A proline in the flexible tail of a DNA-binding protein from Bradyrhizobium lies against the flat face of a nanobody, where a conventional antibody would hold its light chain. That DNA-binding protein is our target, and the nanobody is the binder. Every structure and every effect on binding here is a computational prediction, with nothing measured.

The target sequence: MATEQAPANYLPRKKAGAYIGERVRGRPYSEITLIGWERDGRGPPVTRIGRDVVYFIPSIEKWMRDQEQSVPGRRQSASAA

The starting nanobody: QVQLVESGGGLVQAGDSLRVSCAGSGFTFSLNPMGWFRQAPGKEREFVASINIFGRTKYADSVRGRFTISRDNAESMMYLQMNSLKPEDTAVYYCAALVPRGRTSNIADYEDYWGQGTQVTVSS

A model of the two together, with the target as the first chain:
């Protein structure tokens, strides 16, 4: 039985939480955590397909690199909204 | 309104320990990178330590092994425990946070916020 859940390079929320958590802290983040990040305007970008939420893996990876490299007081100014 | 207020500075002897604190408001500590910087008279402000949203820490080489950054997200407090202090650690210590102006997951849209600083003086 095939278990294809999302397009190539996309992860559903539960798998995105595992992807992130295992790489940054050695254990998964829960879906509730990712939902909370999204609600607060944080976390990796989401893609909505109807009622489904998926995450594009390269966008997850960029977001994680940005968080790992972010330090106050060292960045060049970027345009503010 | 983002506000950061340092406290706990003072005069100590070389070899002593001291803990400085940063109280913050107007943002969620666990969702924003934070750190400590210091500035000695006549010198540029320099990085001391940072903690990111995943809890990962970084330290300047000059303080590694002696200083420890920590954060209590529930109390909105960040700390810098400074052990084995040396006269060259004398400086004004600033806490800093990288906080967005609005809803965004793009770190490039975050801005730096600074406290007023707390003086630490280490005499020999």
């Amino acid at each position: 039985m095939a278990t294809e859940q999302a397009p190539a390079n996309y992860l559903p929320r539960k798998k995105a939480g595992a992807y992130i958590g295992e790489r940054v802290r050695g254990r998964p983040y829960s879906e509730i955590t990712l939902i909370g990040w999204e609600r607060d305007g944080r976390g990796p970008p989401v893609t909505r397909i109807g009622r489904d939420v998926v995450y594009f893996i390269p966008s997850i990876e960029k977001w994680m690199r940005d968080q790992e490299q972010s330090v106050p007081g060292r960045r060049q100014s970027a345009s503010a909204a | 309104q983002v506000q950061l207020v340092e406290s706990g500075g003072g005069l100590v002897q070389a070899g002593d320990s001291l803990r400085v604190s940063c109280a913050g408001s107007g943002f969620t500590f666990s969702l924003n990178p934070m750190g400590w910087f210091r500035q000695a008279p006549g010198k540029e402000r320099e990085f001391v330590a940072s903690i990111n949203i995943f809890g990962r820490t970084k330290y300047a080489d000059s303080v590694r092994g002696r200083f420890t950054i920590s954060r209590d997200n529930a109390e909105s407090m960040m700390y810098l425990q400074m052990n084995s202090l040396k006269p060259e650690d004398t400086a004004v210590y600033y806490c800093a946070a990288l906080v967005p102006r609005g809803r965004t997951s793009n770190i490039a849209d975050y801005e730096d916020y600074w406290g007023q600083g707390t003086q630490v003086t280490v005499s020999s």

Both chains are numbered sequentially, with no antibody numbering scheme. The proline is the target's Pro72, and nanobody Phe37, Phe47 and Trp114 rest on the tail around it. The nanobody's CDR2 loop covers a helical patch around target Trp63, while CDR1 and CDR3 meet the turn carrying target Asp40 and Arg42. Substitutions are always in the nanobody. Each mutant is made from and compared with the reference, the best design so far.

Next to the reference, the D112N mutant is predicted to bind about equally well. In CDR3, Asp112 hydrogen-bonds to the backbone of target Gly73. The neutral amide keeps that bond, packs on the glycine and reaches the backbone of target Arg74, but nanobody Ala96 loses touch with the tail. The starting design remains the reference.

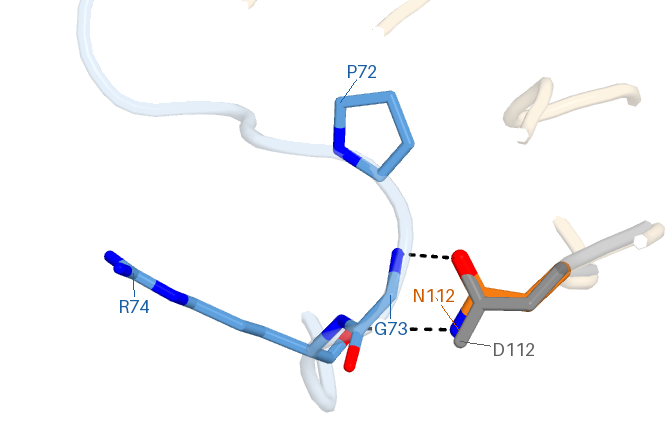
D112N beside target Pro72, Gly73 and Arg74, with the old side chain gray, the new one orange and the target blue. These views use one predicted model apiece and draw its polar contacts as dashes; a bond that most other predictions lack is treated as absent in the text.

Trying L31N+A97S, modelled binding holds steady. In CDR1, Leu31 packs on target Asp40 and Arg42, whereas asparagine hydrogen-bonds to both and to target Trp37, apparently an even trade. Position 97 in CDR3 only grazes target Pro72 either way. Neither substitution is kept.

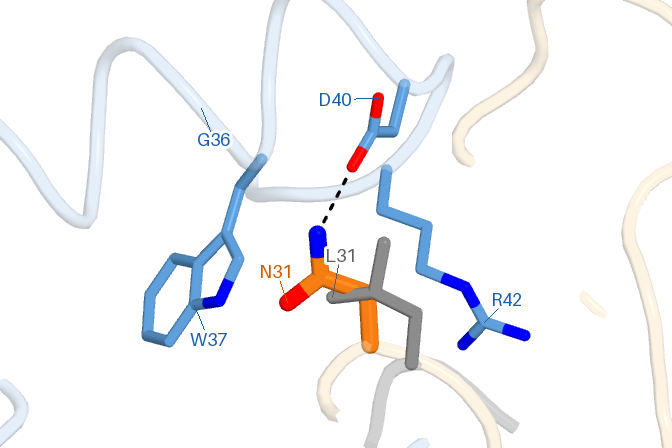
L31N with target Trp37, Asp40 and Arg42.

Incorporating T28I is expected to leave affinity about the same. Thr28 in CDR1 has no lasting contact, and the larger isoleucine reaches target Asp40. A hydrocarbon side chain may gain little against a charged one, and the reference stands.

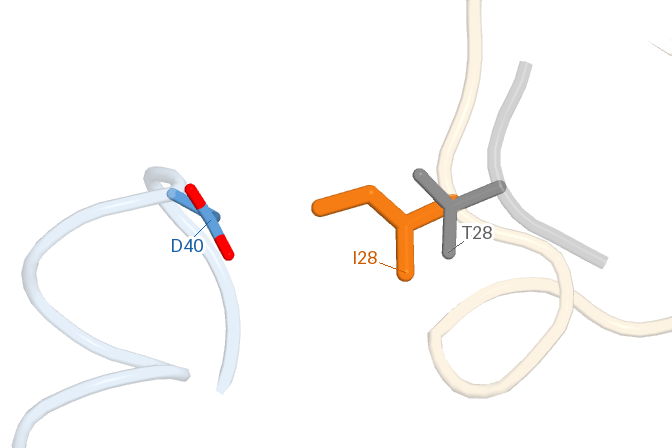
T28I with target Asp40.

For I53V+F54Y, the computed effect is strongly unfavorable. These CDR2 residues share target Trp63 and Gln67, with Phe54 also covering target Val24, Tyr29 and Glu68. The mutant has no reliable bound structure. Shortening one side chain and pushing a hydroxyl into a largely nonpolar patch could each be costly.

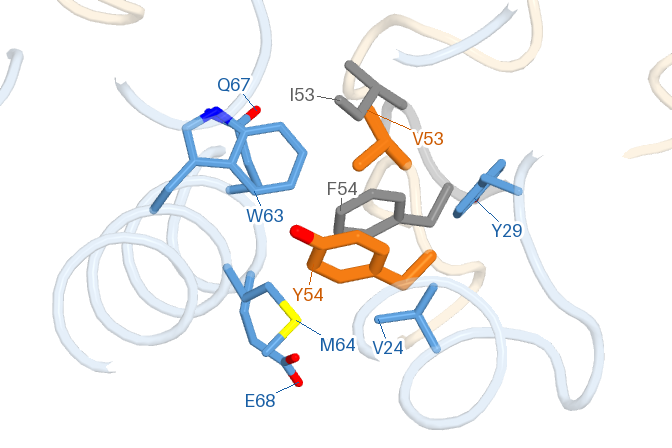
I53V+F54Y with target Val24, Tyr29, Trp63, Gln67 and Glu68.

With M34V+I53L in place, predicted binding stays level. Leu53 keeps target Trp63 and swaps Gln67 for Trp37, so a hydrophobic side chain of the same size seems acceptable. Position 34 in CDR1 stays at the fringe of target Pro72. The pair is set aside.

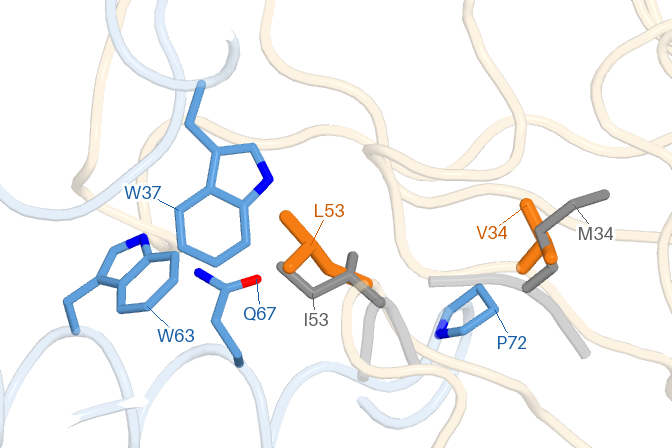
M34V+I53L with target Trp37, Trp63, Gln67 and Pro72.

Against the reference, T28I+N32D is predicted to bind better. In CDR1, Asn32 only brushes target Arg42, but aspartate forms a salt bridge with it, while Ile28 now packs on both that arginine and target Asp40. T28I alone was neutral, which points to the new charge pair or to the combination. This mutant becomes the reference.

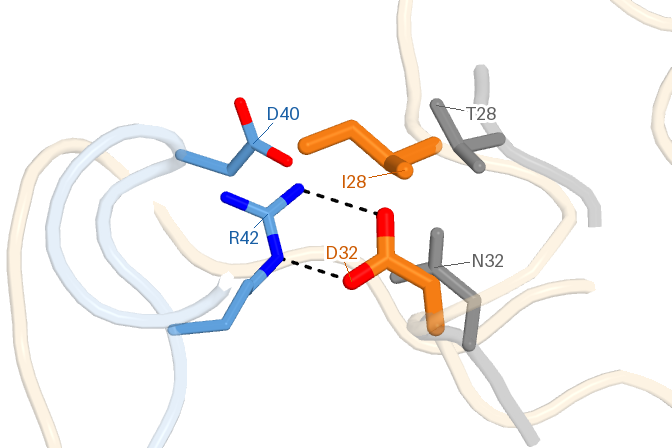
T28I+N32D with target Asp40 and Arg42.

Trying D32Y, modelled binding drops sharply, and no dependable complex emerges. Tyrosine cannot make the salt bridge to target Arg42. Since the original asparagine managed without one, the ring's bulk is probably part of the problem. Asp32 stays.

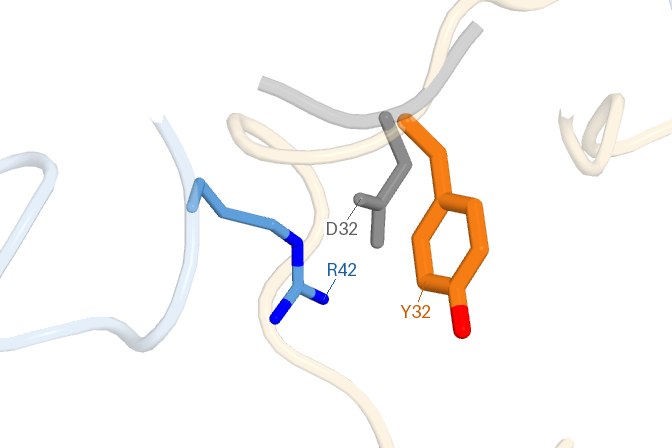
D32Y overlaid on the reference pose, with target Arg42.

Incorporating A97W+I107E is expected to reduce affinity greatly. In CDR3, Ala97 hardly meets the target, and Ile107 packs on target Asp66 and Ser70. The mutant's placement is uncertain, but glutamate could repel that aspartate, and tryptophan may not fit at the base of the loop.

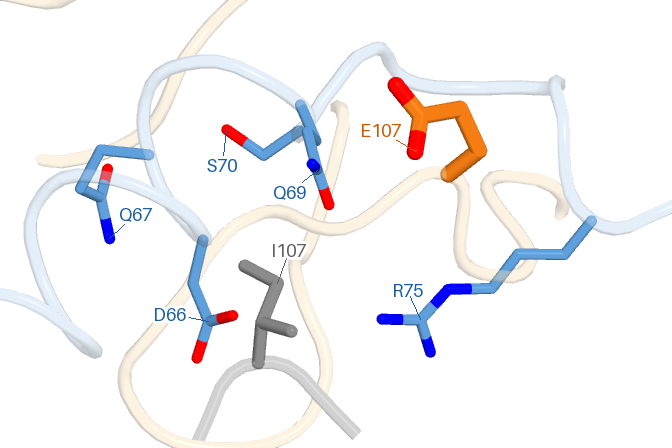
I107E overlaid on the reference pose, with target Asp66, Ser70 and Arg75.

For F54G+Y110R, the computed effect is heavily unfavorable, leaving no credible bound arrangement. Glycine removes the ring that spans target Ile20, Val24, Tyr29, Trp63 and Gln67. In CDR3, Tyr110 bonds through its backbone to target Arg75, so arginine could bring like charges together. Either might explain the loss.

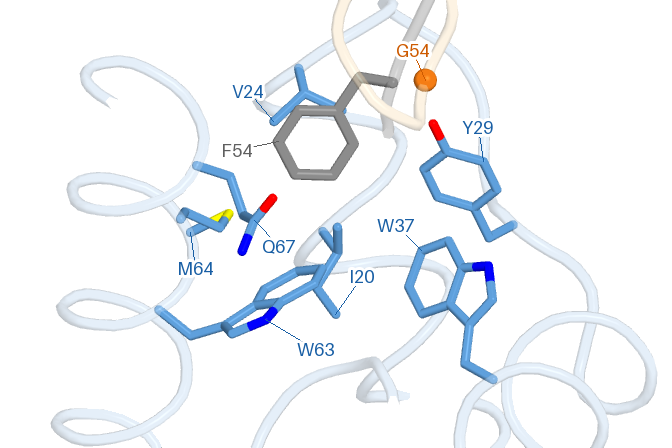
F54G overlaid on the reference pose, with target Ile20, Val24, Tyr29, Trp63 and Gln67.

With M34D+R56L in place, predicted binding falls steeply, and the complex cannot be modelled with confidence. Leucine cannot reproduce the salt bridge from Arg56 in CDR2 to target Glu68, or its hydrogen bond to the backbone of target Val24. Met34 scarcely contacts the target, but it usually faces a nanobody's core, where a charge would be disruptive.

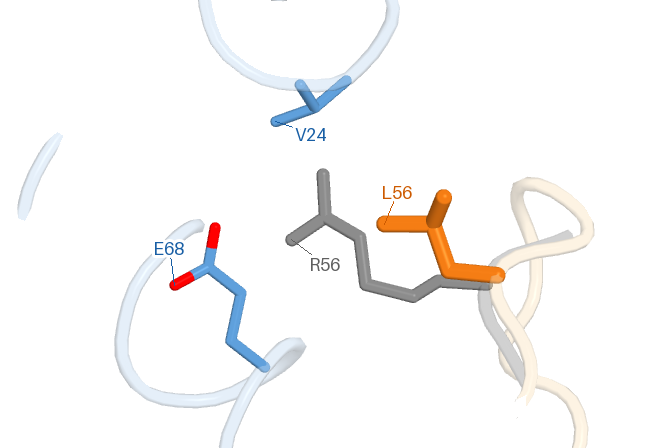
R56L overlaid on the reference pose, with target Val24 and Glu68.

Next to the reference, A97S+Y110E is predicted to bind far worse, with no trustworthy structure. Serine at the peripheral position 97 was tolerated in an earlier pair, so suspicion leans toward Glu110. Tyr110's bond to target Arg75 uses its backbone, however, so the contacts do not explain the result.

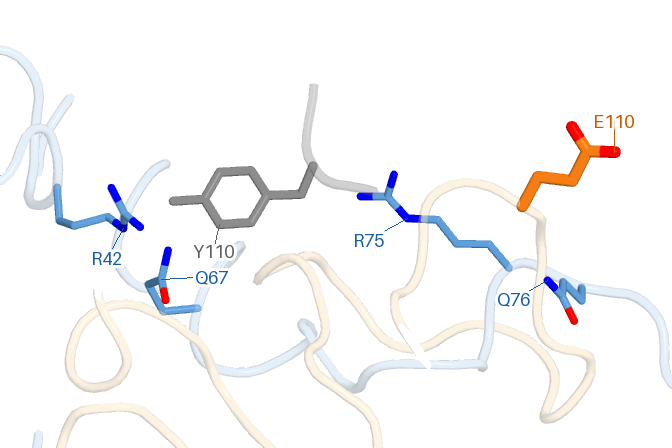
Y110E overlaid on the reference pose, with target Arg42, Gln67 and Arg75.

Trying D112N again, now alongside Ile28 and Asp32, modelled binding rises. As before, the amide bonds to the backbone of target Gly73 and Arg74, where aspartate reaches only the glycine. This time nanobody Pro33 and Ser50 also settle on target Pro72, and nanobody Lys58 bonds to the backbone of target Ser70. A substitution's value appears to depend on its background. Asn112 joins the reference.

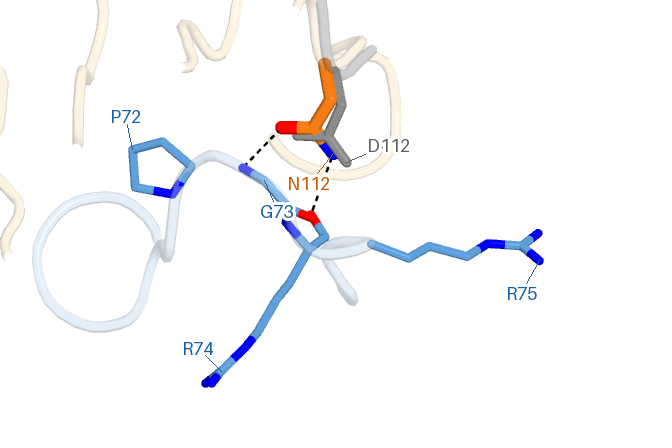
D112N with target Pro72, Gly73, Arg74 and Arg75.

Incorporating S50N+Y110N is expected to cut affinity severely, and the binding mode becomes uncertain. Ser50 in CDR2 packs on target Pro72, where asparagine may be awkward. Tyr110 now only skims target Arg42 and Gln67, though its ring might support the shape of CDR3.

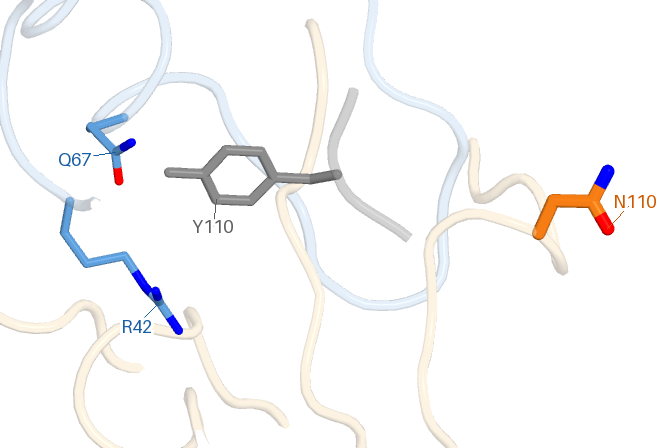
Y110N overlaid on the reference pose, with target Arg42 and Gln67.

For I28E+R56V, the computed effect is neutral. Glu28 packs on target Asp40 and Arg42 as isoleucine does, despite sharing the aspartate's charge. Val56 gives up the bonds to target Val24 and Glu68. That salt bridge thus looks dispensable, which hints that Asp34 was the trouble in M34D+R56L. The reference is unchanged.

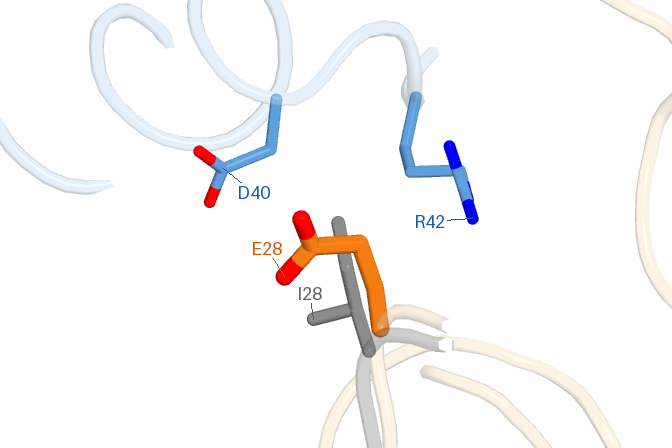
I28E with target Asp40 and Arg42.

With S50F+N112Q in place, predicted binding falls. Phe50 spreads from target Pro72 onto Ser70 and Val71. The longer Gln112 touches the proline and keeps the bond to target Gly73, but misses Arg74. Nanobody Pro33 and Lys58 lose holds on the tail, suggesting that the added bulk shifts it.

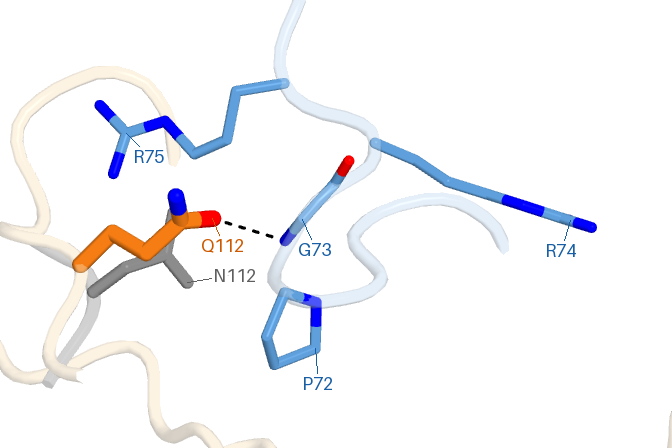
N112Q with target Pro72, Gly73, Arg74 and Arg75.

Against the reference, L98F+R103L is predicted to bind much worse, without a convincing complex. In CDR3, Leu98 packs on target Pro72 and Gln76, and a ring may crowd them. Arg103 bonds to the backbone of target Glu38 and Arg39 at the end of a helix, which leucine's side chain cannot do.

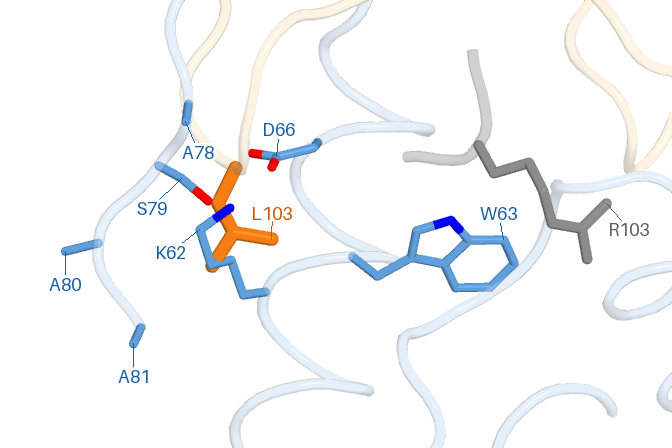
R103L overlaid on the reference pose, with target Lys62, Trp63, Asp66 and Ala78.

Trying V99Y+N106Y, modelled binding plunges, and no firm placement is found. Both CDR3 residues are marginal, Val99 near target Arg42 and Asn106 near target Lys62 and Ala78. Those contacts explain little, though two large rings could reshape the loop.

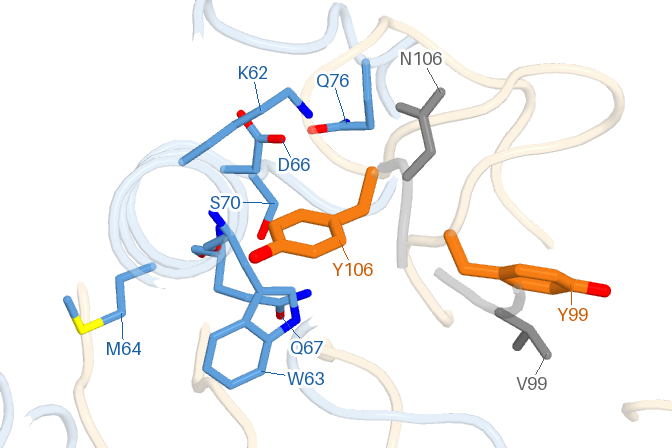
V99Y+N106Y overlaid on the reference pose, with target Lys62, Trp63, Asp66 and Gln67.

Incorporating L31F+N112T is expected to reduce affinity greatly. Phe31 keeps leucine's contacts with target Trp37 and Arg42 and adds Gly43 and Trp63. Thr112 packs on target Pro72 and bonds to Gly73 but, like glutamine, misses Arg74. Nanobody Ser50 and Lys58 lose contacts with the tail. Whichever substitution is responsible, touching more of the target locally does not ensure a better prediction.

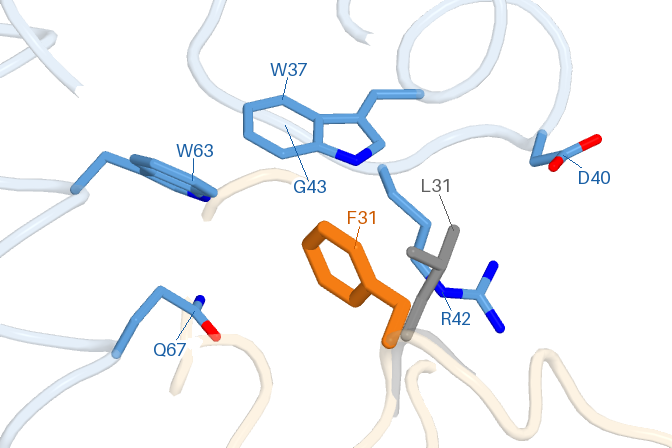
L31F with target Trp37, Arg42, Gly43 and Trp63.

For F29V+G35A, the computed effect is favorable. Both are in CDR1. Gly35 hardly reaches target Pro72, whereas alanine's methyl group packs against the ring, as nanobody Ser50 lets go of it. Position 29 makes no lasting contact either way. Filling a small gap is a plausible explanation, though an indirect effect of Val29 cannot be excluded. Both are kept.

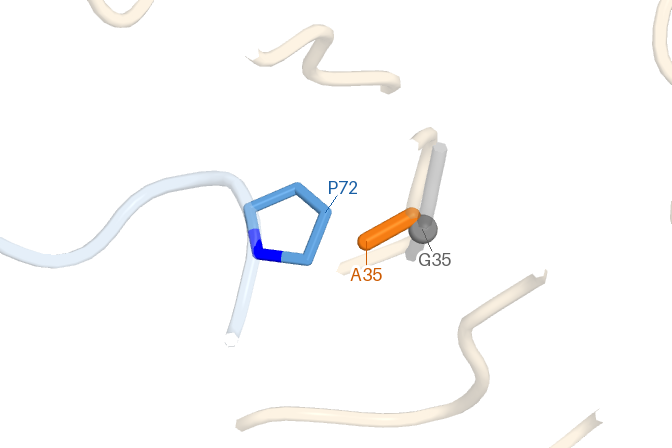
G35A with target Pro72.

The best design overall is T28I+F29V+N32D+G35A+D112N, with a confidently modelled interface and far better predicted binding than the start.

Its sequence: QVQLVESGGGLVQAGDSLRVSCAGSGFIVSLDPMAWFRQAPGKEREFVASINIFGRTKYADSVRGRFTISRDNAESMMYLQMNSLKPEDTAVYYCAALVPRGRTSNIADYENYWGQGTQVTVSS

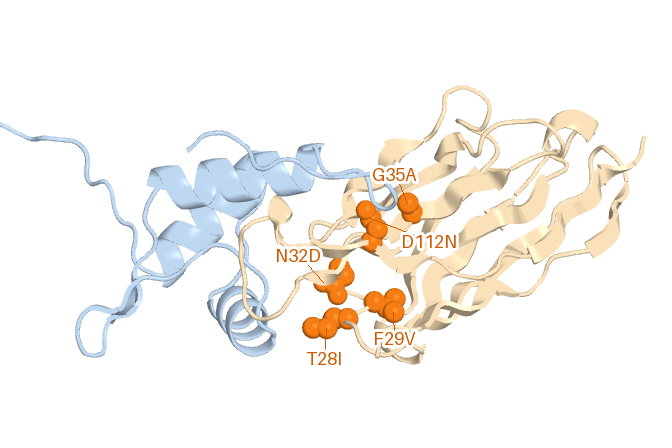
The whole final complex, target pale blue and nanobody pale orange, with side chains that differ from the start as orange spheres.

The predictions favor a close fit around the target's tail. Nanobody Pro33, Ala35, Phe37 and Leu98 cradle target Pro72, with nanobody Phe47 and Trp114 alongside. Position 112 does best with asparagine, whose amide reaches the backbone of both target Gly73 and Arg74.

At target Arg42, they favor a small acidic side chain at nanobody position 32, flanked by Ile28 and Leu31, although those neighbors appear to tolerate polar replacements. The helical patch around target Trp63 suits isoleucine or leucine at nanobody position 53 and phenylalanine at 54. In CDR3, Arg103, Ile107 and Tyr110 are best left alone, with the caveat that each was changed only in pairs. The salt bridge from nanobody Arg56 looks optional.

They disfavor tyrosine at nanobody position 32 and, less certainly, charge at 34 or 107 and new aromatic rings at 31, 50 or within CDR3. On this target, the computed gains come with modest side chains that match a nearby charge, backbone group or gap.